# Refining a minibinder against a stress-response A/B barrel protein

A glutamate in a loop of the target, a bacterial stress-response A/B barrel domain-containing protein, stood out at the binding site: both helices of a 76-residue minibinder reached it. The surrounding surface was largely acidic, with a small hydrophobic patch.

Target sequence: MFIHNVFFWLKEKDNEEAKQALLAGLKTLEGIESIQTVYIGTAAATRRPVIDATYDFAEILIFEDEAAHDIYQVHELHKKFVETCSHLWEKVLIYDVEA

Starting binder sequence: SPLREALRYLRAGPRAFRRGVRRLREFIRDFEERERSEGVSEEDRRAFRREVRFRKRSIPASLRAAGAIAAEKLAQ

Backbone model:
């Protein structure tokens, strides 16, 4: 199992239109057929020194294996998402997990 | 080996395709059940048709992507 965890920091955190645009873009990725399971969310309310709750959106994608993940990465829908939405964020952090 | 690597994608591509087909069939079934049980608006029907067309184009893209990666691995 390959788990692709992506965390987004928006350039303009107070811009509701930018938030909705990124969320809409993330939702278009849900249709990519190599994805087994998708979760999209925001930072939970938990606070401890070791918790980074500074991101604006998280997307968690579960793939059966790395090959399914790589198919997602080069999919035309993923390319479209990056082309249309990458101007919205200032930072992306990724944790890929093999389980 | 380049061939072993390519085969991983040639297996994963059809798997993604089959998942897409299954999900599309489920989507259509769920819409038809809603239509029978409570009815749907014309706006809902147009949205449904757009989504079906979209998924029909998207499903083959997973095979194309897998094939492209497999070809790249064989060229290494």
């Amino acid at each position: 199992m390959f788990i692709h965890n992506v965390f987004f920091w928006l350039k303009e955190k107070d811009n509701e239109e930018a938030k909705q645009a990124l969320l809409a873009g993330l939702k278009t990725l849900e249709g990519i057929e190599s994805i087994q399971t998708v979760y999209i969310g925001t930072a939970a309310a938990t606070r401890r020194p070791v918790i980074d709750a500074t991101y604006d959106f998280a997307e968690i994608l579960i793939f059966e294996d790395e090959a399914a993940h790589d198919i997602y990465q080069v999919h035309e829908l993923h390319k479209k998402f990056v082309e249309t939405c990458s101007h919205l964020w200032e930072k992306v952090l990724i944790y890929d997990v093999e389980a | 080996s380049p061939l072993r690597e390519a085969l991983r994608y040639l297996r994963a591509g059809p798997r993604a395709f089959r998942r897409g087909v299954r999900r599309l069939r489920e989507f259509i079934r769920d819409f038809e059940e809603r239509e029978r049980s409570e009815g749907v608006s014309e706006e809902d029907r147009r949205a449904f048709r757009r989504e079906v067309r979209f998924r029909k184009r998207s499903i083959p893209a997973s095979l194309r992507a897998a094939g492209a990666i497999a070809a790249e691995k064989l060229a290494q």

All structures and outcomes here were computed, and none was tested in the laboratory.

That glutamate, E33, formed hydrogen bonds with binder S58, S62 and the backbone of I59. Binder R15 formed salt bridges with target E64 and D65, while binder Y9, A66 and I69 covered the target helix bearing A67, D70, I71 and V74. Each trial placed mutations in the parent, the best binder so far.

## Trial 1

R23→I, A61→G and R64→H were predicted to impair binding severely. In the parent, R23 bonded to the backbone of target I35 and Q36, A61 rested against target H75 and E76, and R64 paired with E76. The variant could not be placed reliably, so losing those contacts was only a possible cause.

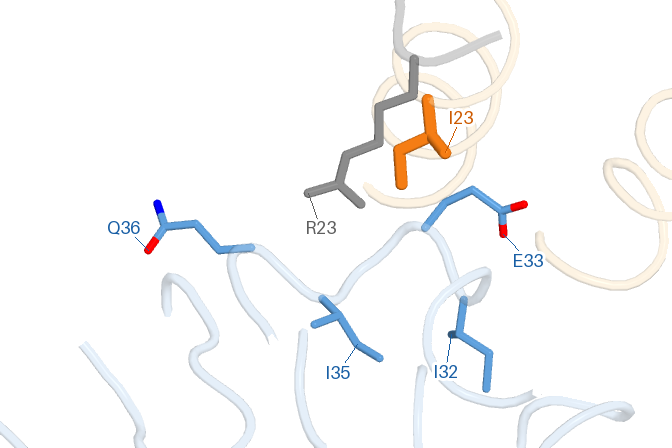
R23→I laid onto the parent's pose, with the old side chain gray, the new one orange and target I32, E33, I35 and Q36 blue. Each close-up shows one of several predicted models, with close polar atoms joined by dashes; the description keeps to bonds found in a majority of the models.

## Trial 2

With Y9→F, I59→H and S62→N, the design was far inferior by the score, and its position was uncertain. Phenylalanine lacks the hydroxyl that Y9 could offer target D70, and the other mutations altered residues bonded to target E33. Any of them could have been responsible.

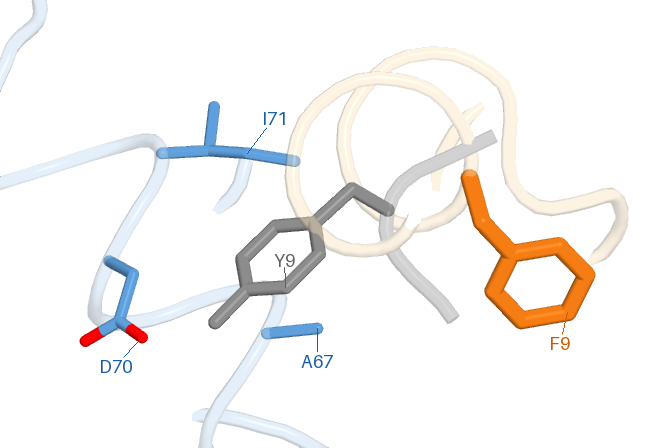
Y9→F laid onto the parent's pose, beside target A67, D70 and I71.

## Trial 3

R23→E alone was predicted to impair binding. The hydrogen bonds to the backbone of target I35 and Q36 disappeared. Binder R19 shifted from target E33 to Q36, and binder I59 lost its bond to E33. A negative charge so near that glutamate may have unsettled the arrangement.

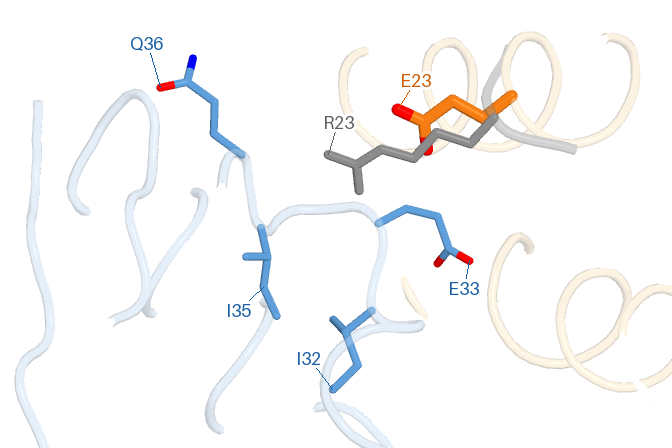
R23→E beside target I32, E33, I35 and Q36.

## Trial 4

The combination G20→A, F54→Y and A61→S proved far inferior by the score. Previously, G20 grazed target E33, F54 lay against target L77, and A61 met target H75 and E76. Each replacement added bulk, but with no dependable model of the complex, crowding remained a guess.

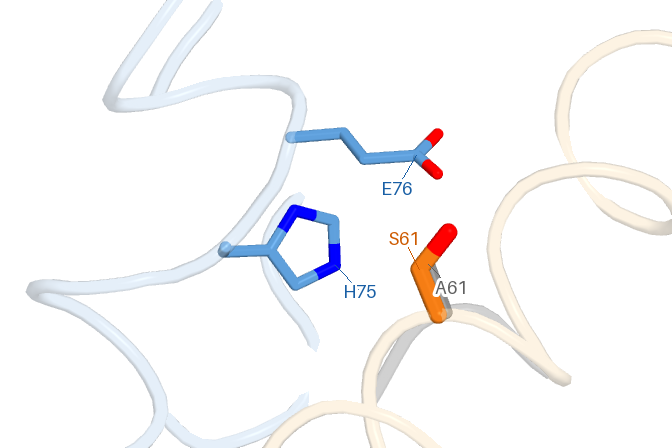
A61→S beside target H75 and E76.

## Trial 5

R8→L, R50→E and F54→L were predicted to improve binding, and this variant became the parent. Position 8 still only brushed target A67, position 50 remained without a steady contact, and L54 gave up the packing against target L77. Elsewhere, binder R19 gained a salt bridge to target E64, and binder S62 a hydrogen bond to target H75, suggesting an indirect benefit.

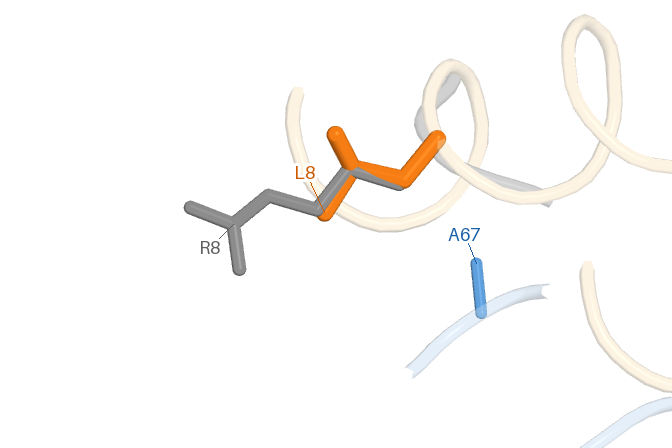
R8→L near target A67.

## Trial 6

Y9→I, S58→N and I69→V left the design far inferior by the score. Y9 and I69 had both packed against target D70 and its neighbours, while S58 bonded to target E33 and H75. Shorter hydrophobic side chains or a mismatched amide may have spoiled that fit, though no reliable pose emerged.

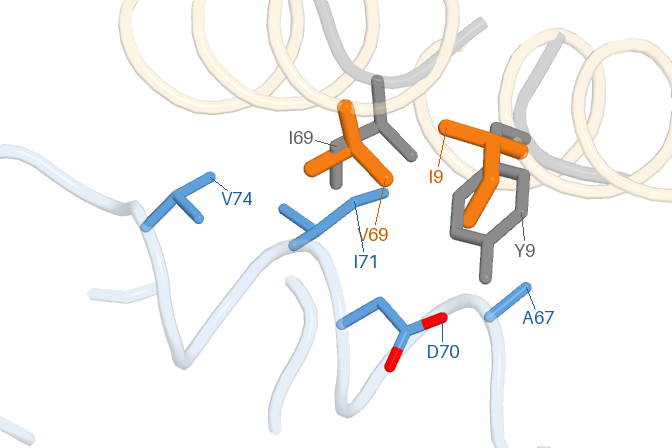
Y9→I and I69→V beside target A67, D70, I71 and V74.

## Trial 7

The reversion L8→R was about equal by the score, and the parent kept L8. Either residue only skimmed target A67. The salt bridge from binder R19 to target E64 vanished at little apparent cost, so the gain in trial 5 probably owed more to E50, L54 or both.

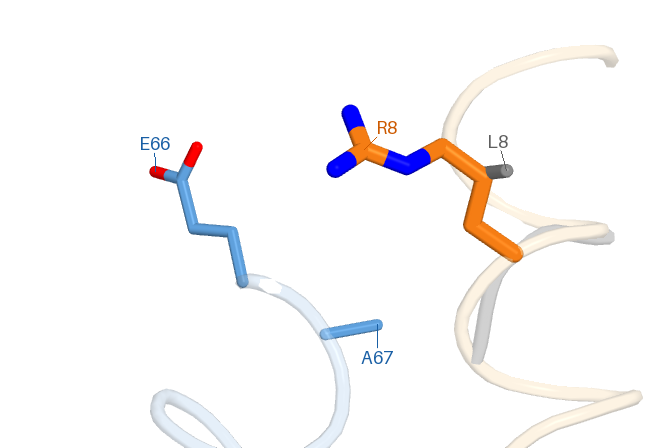
L8→R near target E66 and A67.

## Trial 8

Together, R19→I, S58→K and A61→Y were predicted to impair binding greatly. Isoleucine could not reproduce the polar links from R19 to target E33 and E64, and larger residues replaced small ones beside target H75. The variant's placement was too uncertain to separate these effects.

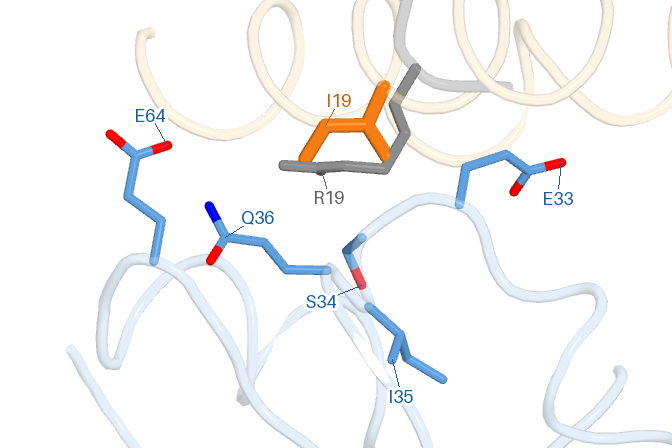
R19→I among target E33, S34, I35, Q36 and E64.

## Trial 9

A variant carrying R15→L, R57→I and I69→V was far inferior by the score. L15 lost the salt bridges to target E64 and D65, I57 lost a faint contact with target E76, and V69 reached target D70 and V74 but no longer I71. Binder A65 gained packing against I71 and V74, which apparently could not compensate. Removing positive charge opposite an acidic surface was a plausible cause.

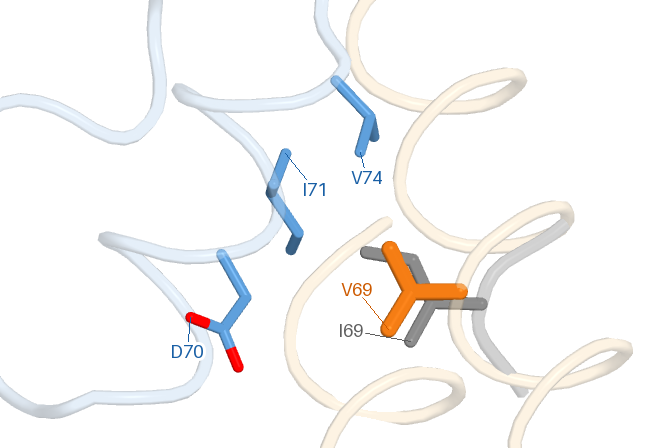
I69→V beside target D70, I71 and V74.

## Trial 10

R15→K, L54→P and I69→S were predicted to impair binding sharply, and gave no trustworthy pose. Lysine kept the charge that had faced target E64 and D65. However, proline may have distorted the binder's second helix, and serine offered little to replace the packing of I69 against target I71 and V74.

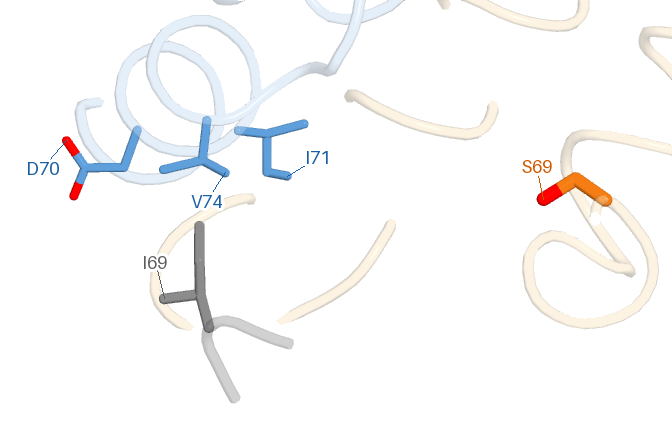
I69→S laid onto the parent's pose, beside target D70, I71 and V74.

## Trial 11

G20→Y by itself was far inferior by the score. Glycine had made only glancing contact with target E33, and the variant had no well-defined placement. Probably the ring did not fit where the first helix passed the target loop: a position with little contact can still have little room.

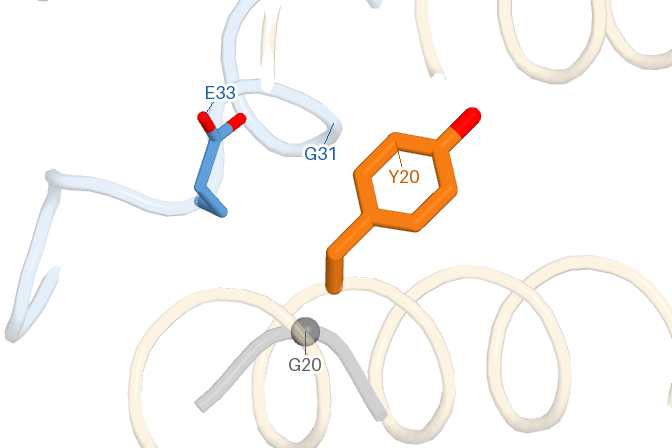
G20→Y beside target G31 and E33.

## Trial 12

R25→I, P60→V and A75→S were predicted to improve binding and were carried forward. None of these positions steadily touched the target before or after. Binder R57 gained packing and a salt bridge with target E76, while binder R23 lost its bonds to the target backbone, suggesting that those were dispensable. Replacing a helical proline may have helped position R57, but that mutation was not tested alone.

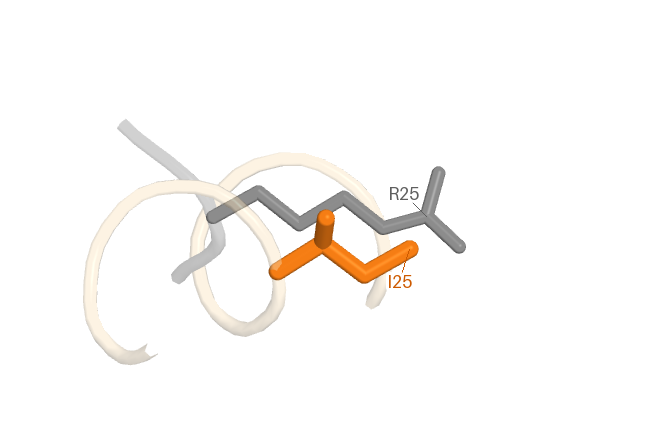
R25→I, with no target residue close enough to be drawn.

## Trial 13

G13→M, R55→N and A61→Y produced a design far inferior by the score. M13 lost a light contact with target I71, N55 still grazed target E33, and Y61 met target H75 and E76 as alanine had. Elsewhere, binder A12 and R57 lost their packing, and binder R19 its salt bridge. The added bulk may have shifted how the helices sat.

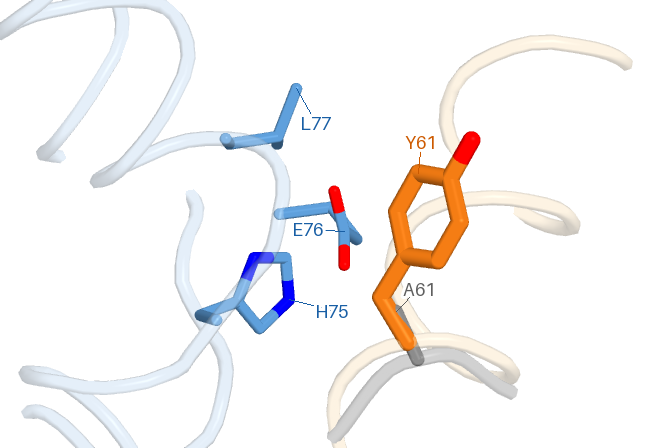
A61→Y beside target H75, E76 and L77.

## Trial 14

The single mutation A12→M was predicted to impair binding. Alanine had touched target A67, and methionine also reached target E64, A68 and I71. Yet binder R15 lost its packing against E64 and its salt bridge to D65, and binder R19 its bridge to E64. The broader packing seemingly displaced more useful interactions.

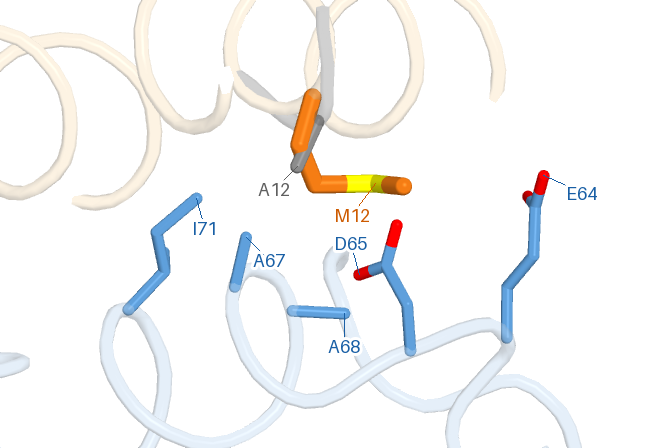
A12→M among target E64, D65, A67, A68 and I71.

## Trial 15

With Y9→E, A16→Y and A65→E, the design was far inferior by the score and could not be positioned with confidence. Y9 had bonded to target D70, and A65 had lain lightly against target I71 and V74, surroundings likely to disfavor negative charge. Tyrosine may also have crowded target E33 and S34, where A16 had fitted.

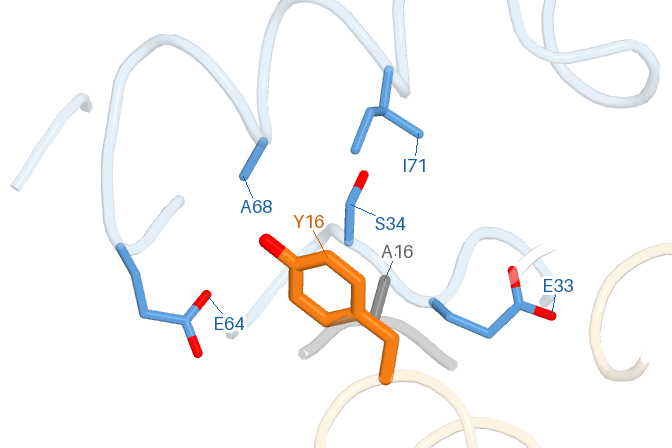
A16→Y among target E33, S34, E64, A68 and I71.

## Trial 16

P14→V was superior by the score and was kept. Neither residue steadily touched the target, so contacts did not explain the gain. Valine has the backbone hydrogen-bond donor that proline lacks, which may have steadied the first helix.

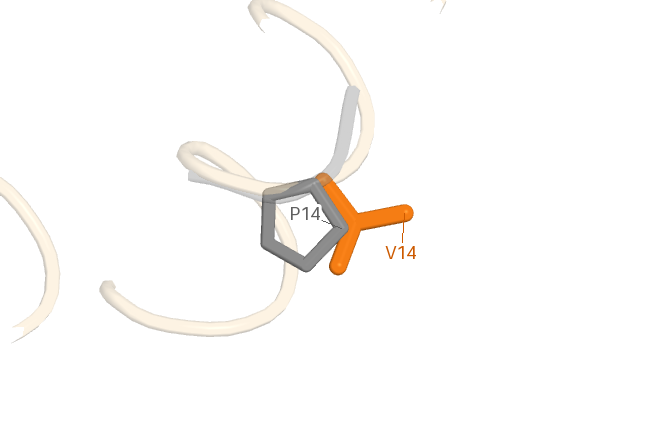
P14→V, with no target residue close enough to be drawn.

## What this target wants from a binder

The best design came from trial 16 and carried R8→L, P14→V, R25→I, R50→E, F54→L, P60→V and A75→S. It was far superior to the start by the score, with a confidently predicted interface.

Final binder sequence: SPLREALLYLRAGVRAFRRGVRRLIEFIRDFEERERSEGVSEEDRRAFREEVRLRKRSIVASLRAAGAIAAEKLSQ

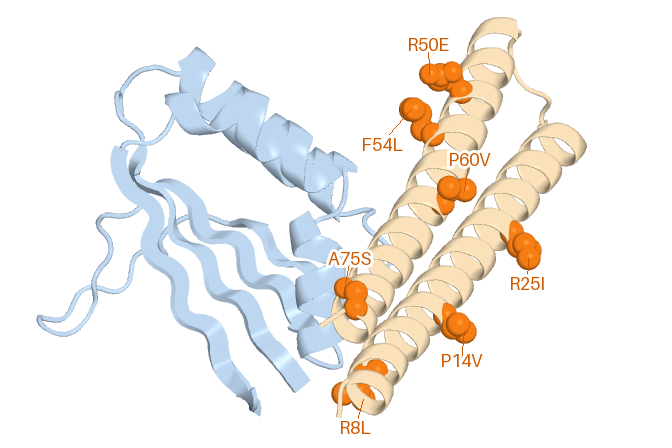
The final complex, with the target pale blue, the binder pale orange and side chains that differ from the start as orange spheres.

The predictions favored small hydrogen-bonding residues, binder S58 and S62, at target E33 and H75, supported by the backbone of binder I59. They favored arginines at binder positions 15, 19 and 57 opposite target E64, D65 and E76, with binder Y9, A66 and I69 covering the target helix from A67 to V74. Binder positions 12, 16, 20 and 61 were best left small, though only 12 and 20 were tested singly.

The gains came from mutations at or beyond the edge of the interface, including replacements of helical prolines. The predictions argued against adding bulk where the helices lay close to the target, stripping away its arginine partners, or placing acidic side chains against this acidic site.